Student: The target is a DUF4242 domain-containing protein from Pseudomonadota: MKKIFEIPVYNEEVREIVRAGRSHNTLEDSWADMHLIEIRAHTAGEAMEICRRKHPEKMGFVLGDAAESVA

The starting nanobody, numbered sequentially, is: AVQLQASGGGFVQPGGSLRLSCAASGFTSSIKAMGWFRQAPGKEREFVSYILLRFNFTYYEDSVKGRFTISRDNSKNTVYLQMNSLRAEDTATYYCAASSKDLGPNGEYDYWGQGTQVTVSS

Tutor: Every structure and binding outcome here is a computed prediction, not a measurement.

Student: Which direction does binding move with F55R, in the binder's CDR2?

Tutor: Sharply downward, in the prediction. F55 rests against the target's E6, P8, L36 and A67 and makes a backbone-to-backbone hydrogen bond with target D65. With arginine, no reliable bound arrangement emerges. Despite the nearby acidic residues, this spot seems to suit a flat ring better than a long, charged chain. The start remains the working design.

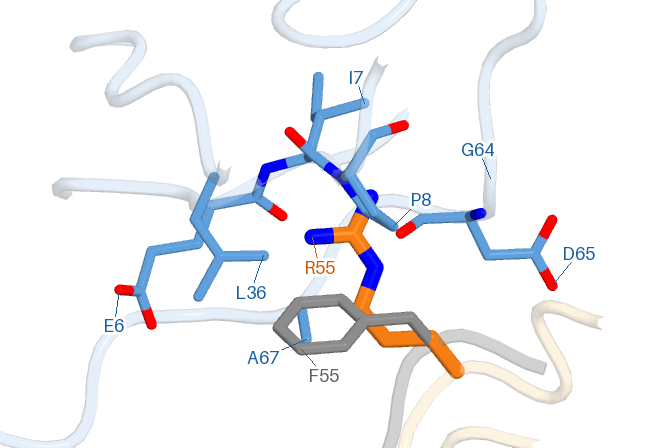
F55R is laid onto the earlier pose near target E6, P8, L36, D65 and A67, with the old side chain gray, the new one orange and target residues blue. In every panel, a dashed line is a polar contact in that particular model; the description keeps to bonds found in a majority of the models.

Student: Would R54Y, next door, make a stronger or weaker binder?

Tutor: A much weaker one is predicted. Binder R54 forms a salt bridge with the target's E6, lies against its A67 and hydrogen-bonds to the backbone of its E68. The tyrosine variant cannot be placed with confidence, perhaps because a rigid ring lacks arginine's flexible reach and multiple hydrogen-bond donors. R54 stays.

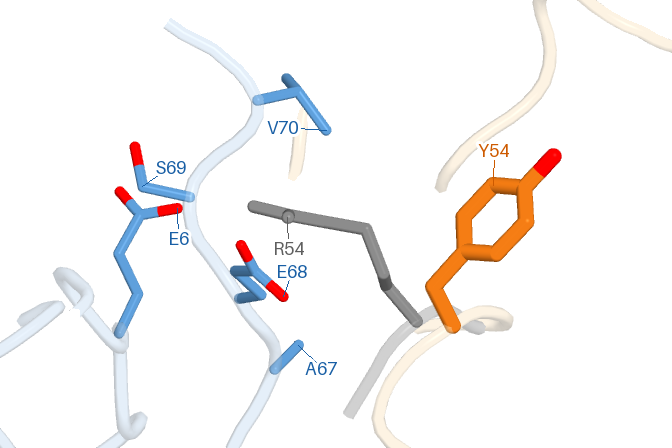
R54Y is overlaid on the earlier pose beside target E6, A67 and E68.

Student: How would you summarise the effect of L103A, in CDR3?

Tutor: Greatly reduced predicted binding. Binder L103 only grazes target M34, yet alanine leaves the complex without a dependable pose. So small a contact doesn't explain the loss, though leucine may help shape the loop. The edit is dropped.

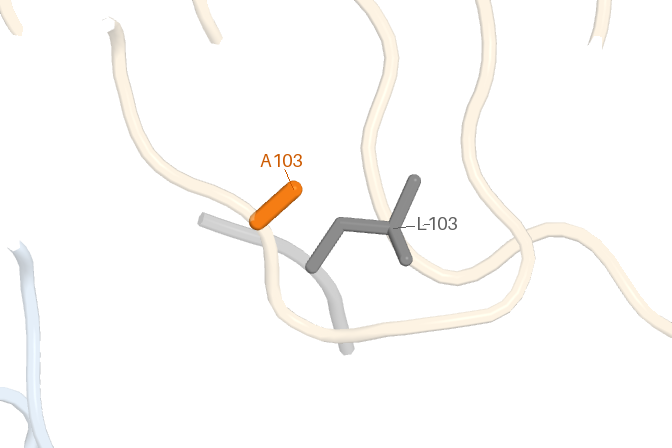
L103A is shown with no target residue close enough to draw.

Student: Is Y59Q, in CDR2, tolerated without loss of affinity?

Tutor: Yes, modelled affinity is about unchanged. Binder Y59 leans on the target's Y10 and R15 and hydrogen-bonds to R15, while glutamine keeps only the Y10 contact. Elsewhere, binder E61 replaces D62 as the salt-bridge partner of target R15, and binder D102 meets target L36. Binder F55 loses its bond to target D65, and binder F57 leaves target M34. These shifts may roughly cancel, and the working design keeps Y59.

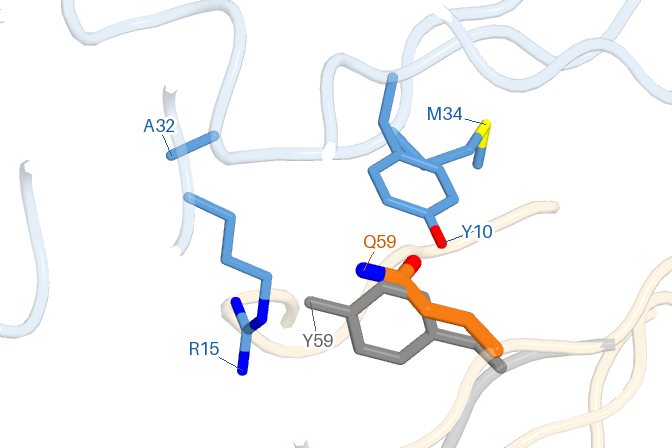
Y59Q appears with target Y10, R15, A32 and M34.

Student: Which word fits the R54G variant's binding, stronger or weaker?

Tutor: Weaker, by a wide computed margin. Glycine removes the side chain that reaches the target's E6, A67 and E68, and no trustworthy complex results. It may also make CDR2 floppier, so the cost could go beyond lost contacts. Arginine is kept.

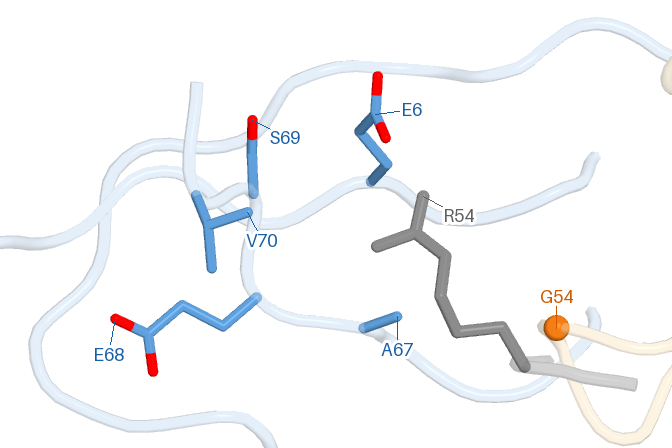
R54G is shown near target E6, A67 and E68.

Student: Which way does binding move with Y59V?

Tutor: Nowhere much; the prediction stays flat. Valine still touches target Y10 but gives up the contacts with target R15. Again binder E61 takes over the R15 salt bridge from D62, binder D102 reaches target L36, and binder F55 loses its bond to target D65. Two quite different replacements cost little, which suggests that tyrosine's hydrogen bond is dispensable. The working design is unchanged.

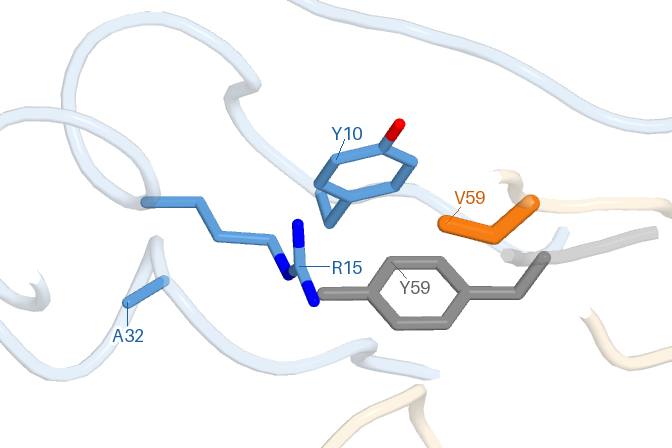
Y59V appears beside target Y10, R15 and A32.

Student: If F55H were made, would you call the result a stronger or weaker binder?

Tutor: Stronger, as modelled. Histidine keeps the contacts with the target's E6, P8 and A67 and the backbone pairing with its D65. It lets go of target L36 but adds another hydrogen bond to the D65 backbone. A flat, polar ring plausibly suits a surface where proline and alanine sit beside exposed backbone. The gain comes even though binder D102 now lies near the similarly negative target E6. F55H enters the working design.

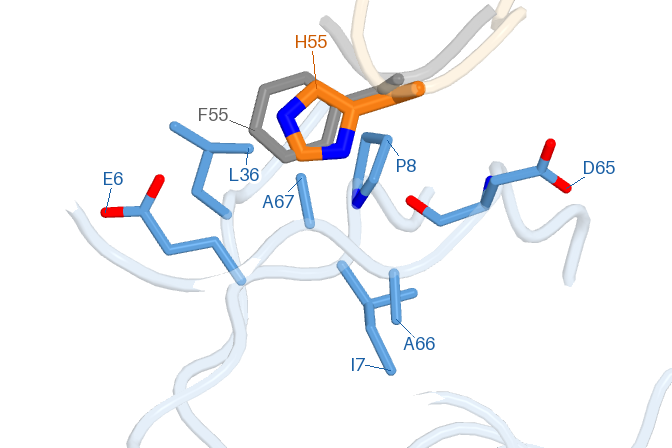
F55H is shown among target E6, P8, L36, D65 and A67.

Student: What is the binding consequence of F57Y, also in CDR2?

Tutor: Strongly reduced binding is predicted. Binder F57 nestles among the target's P8, Y10, M34 and G64. Tyrosine keeps all but G64 and gains a hydrogen bond to target R15. Around it, however, binder L52 loses target P8, binder Y59 loses target Y10 and a hydrogen bond to the target's A32 backbone, and binder K65 nears the positive target R19. Accommodating the hydroxyl appears to unsettle the neighbours, so F57 stays.

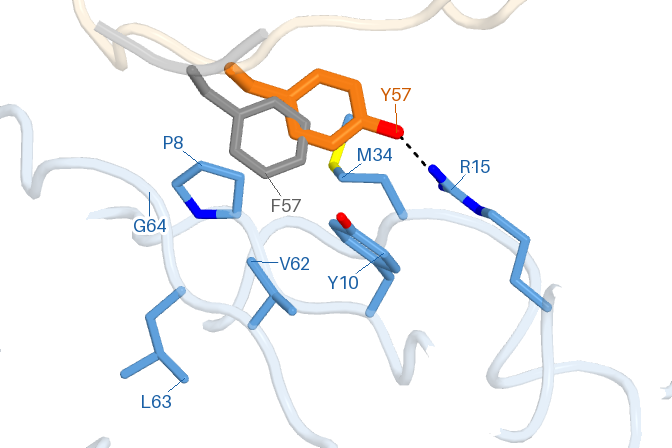
F57Y appears with target P8, Y10, R15, M34 and G64.

Student: Can the binder take H55L without losing affinity?

Tutor: No, expected affinity falls steeply. Binder H55 offers packing on the target's E6, P8 and A67 plus hydrogen bonds to its D65, whereas the leucine variant has no convincing placement. Leucine is neither flat nor polar, and hydrophobic bulk alone seems insufficient. Histidine is retained.

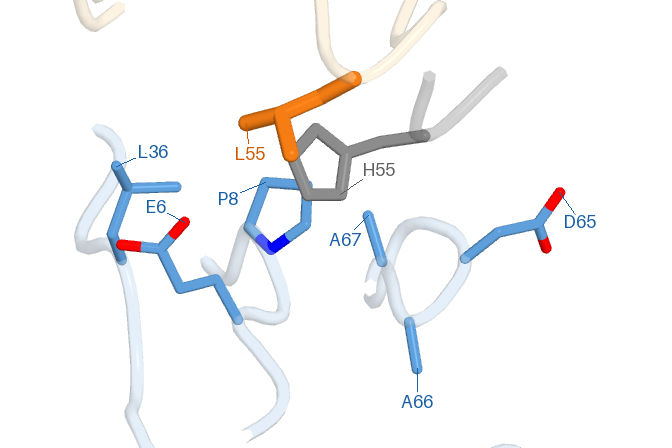
H55L is shown near target E6, P8, D65 and A67.

Student: Stronger or weaker: which describes F57V?

Tutor: Far weaker, by prediction. The phenyl ring spans the target's P8, Y10, M34 and G64, and with valine the binder's position becomes uncertain. A short, branched side chain probably cannot cover that largely nonpolar patch. The edit is not carried forward.

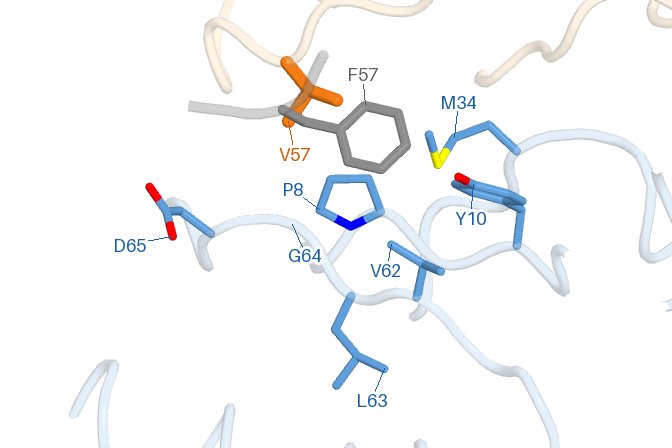
F57V appears among target P8, Y10, M34 and G64.

Student: In which direction does Y59W take binding?

Tutor: Upward, in the computed result. Tryptophan keeps the packing against the target's Y10 and R15 and extends to its D33, while tyrosine's hydrogen bonds to target R15 and the A32 backbone disappear. The broader ring seems worth more than those bonds, and an indole is well suited to lying against arginine. Y59W joins F55H in the working design.

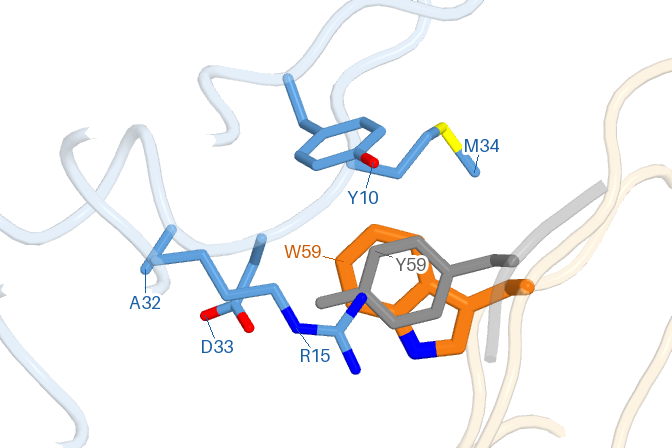
Y59W is shown with target Y10, R15, A32, D33 and M34.

Student: Would G104Y, in CDR3, give a stronger or weaker binder?

Tutor: A stronger one is predicted. Binder G104 has no lasting contact with the target. Tyrosine lies along the target's M34, H35 and L36 and hydrogen-bonds to the L36 backbone, apparently giving CDR3 a foothold of its own. Binder W59 also gains target M34, and binder K65 settles against target R15. Binder R54 loses its salt bridge to target E6, so that bridge alone is unlikely to explain why arginine matters. G104Y is carried forward.

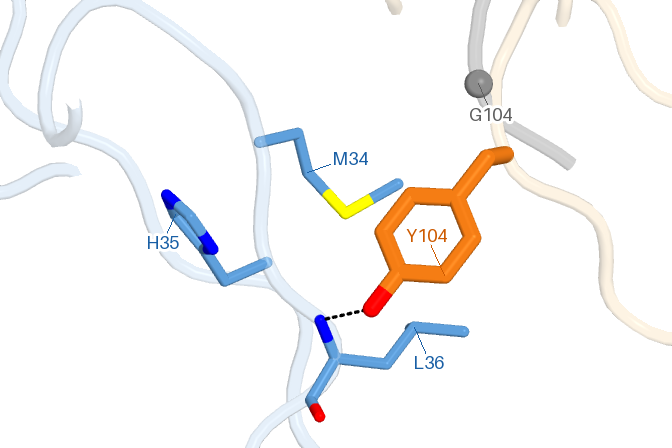
G104Y appears alongside target M34, H35 and L36.

Student: How would you sum up N106T, further along CDR3?

Tutor: Reduced binding, as modelled. Neither asparagine nor threonine touches the target consistently. Yet binder W59 loses target M34, and binder Y104 loses its hydrogen bond to target L36, although binder K65 also eases away from the like charge of target R15. The effect looks indirect, perhaps through the branched threonine altering the loop's shape. N106 stays.

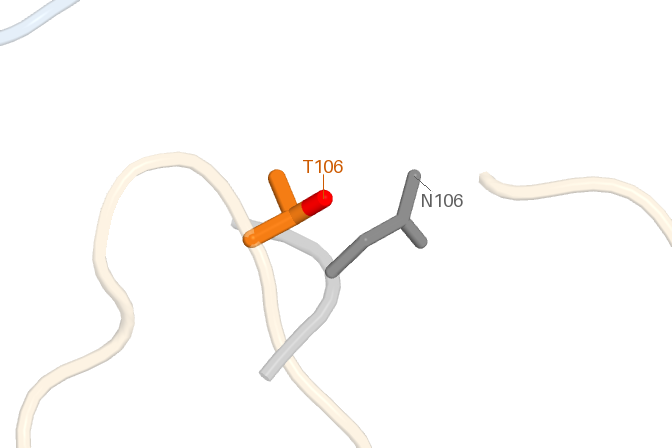
N106T is shown with no target residue near enough to include.

Student: Is H55K tolerated with affinity intact?

Tutor: No, much of the predicted affinity is lost. Histidine's fit against the target's E6, P8, D65 and A67 gives way to a complex with no reliable geometry. Lysine echoes arginine here, reinforcing the inference that a positive charge near acidic residues cannot substitute for a ring. The working design keeps H55.

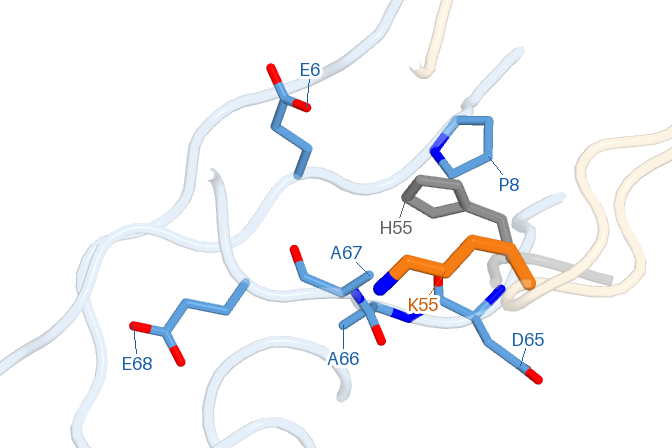
H55K is laid onto the earlier pose near target E6, P8, D65 and A67.

Student: Which word would you pick for F57L, stronger or weaker?

Tutor: Weaker, and the computed drop is large. Leucine still meets the target's P8, Y10 and G64 but misses its M34. Binder Y104 also loses its contact with target H35 and its hydrogen bond to target L36, and binder K65 no longer rests on target R15. The phenyl ring may help seat the surrounding interface, and it is kept.

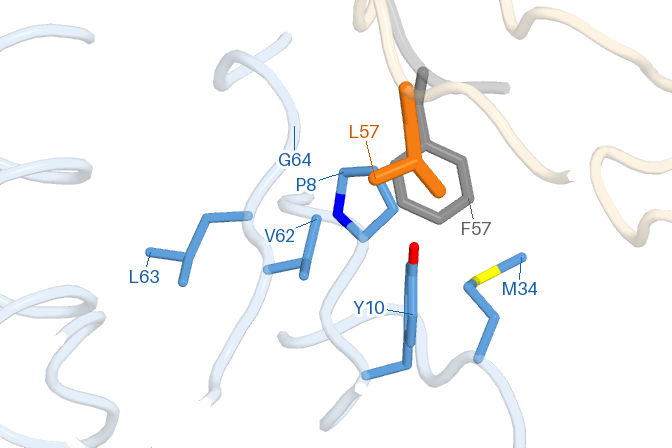
F57L appears with target P8, Y10, M34 and G64.

Student: Where does binding go with F57M?

Tutor: Far downward, according to the prediction. Methionine keeps all of phenylalanine's partners and adds target V62, and binder R54 regains its salt bridge with target E6. But binder Y104 and K65 suffer the same losses as with leucine. The local contacts don't explain so large a fall; possibly a flexible chain supports the interface less well than a rigid ring. F57 remains.

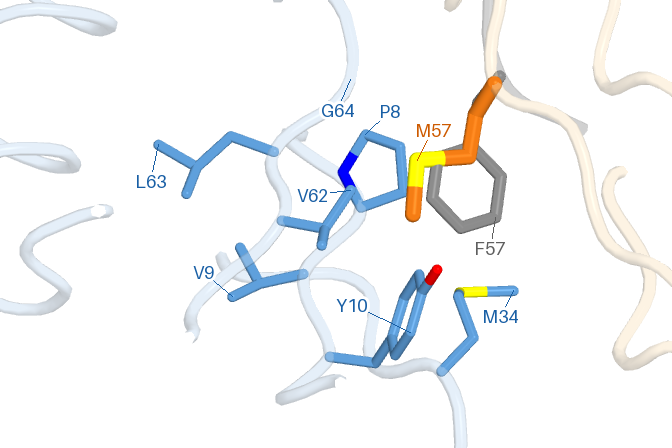
F57M is shown among target P8, Y10, M34, V62 and G64.

Student: With Y50L, in CDR2, would you call the binder stronger or weaker?

Tutor: Weaker, in the modelled outcome. Binder Y50 only brushes target M34, and leucine makes no persistent contact. Binder Y104 stops packing against target L36, while binder K65 draws back from the like charge of target R15. Y50 may act as a support that helps position CDR3. The edit is left out.

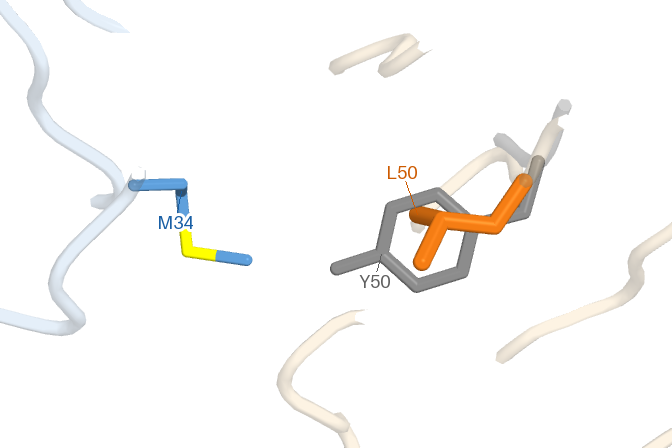
Y50L appears beside target M34.

Student: Which design comes out best overall?

Tutor: The one carrying F55H/Y59W/G104Y, which is predicted to bind far better than the start and has a confidently modelled interface. Its sequence is: AVQLQASGGGFVQPGGSLRLSCAASGFTSSIKAMGWFRQAPGKEREFVSYILLRHNFTWYEDSVKGRFTISRDNSKNTVYLQMNSLRAEDTATYYCAASSKDLYPNGEYDYWGQGTQVTVSS

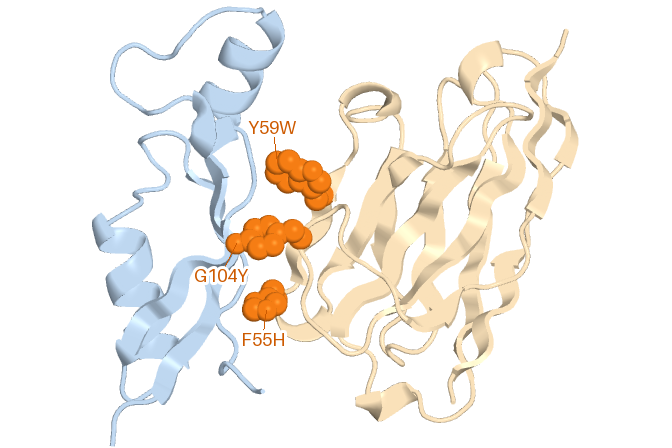
The whole final complex shows the target in pale blue, the binder in pale orange and the side chains that differ from the start as orange spheres.

Student: So what does this target want from a binder?

Tutor: The predictions favor rings laid across the target's strands and adjoining loops, mostly from CDR2. Binder position 55 does best with histidine, which covers target P8 and hydrogen-bonds to the D65 backbone. Position 57 favors phenylalanine against the target's P8, Y10, M34 and G64. Position 59 accepts smaller residues but gains from tryptophan over the target's Y10, R15 and D33. In CDR3, tyrosine at 104 adds a hold on target M34 through L36.

They also favor keeping binder R54, which reaches target A67 and the E68 backbone. The framework supplies salt bridges, from binder D62 to target R15 and R19 and from binder K65 to target E12, though no edit tests those positions directly.

The changes they disfavor in the binder are long positive chains or leucine at 55, an added hydroxyl or a nonaromatic chain at 57, and glycine or tyrosine at 54. They also argue for leaving binder Y50, L103 and N106 in place: these make little or no contact with the target, yet the replacement tried at each lowers predicted binding.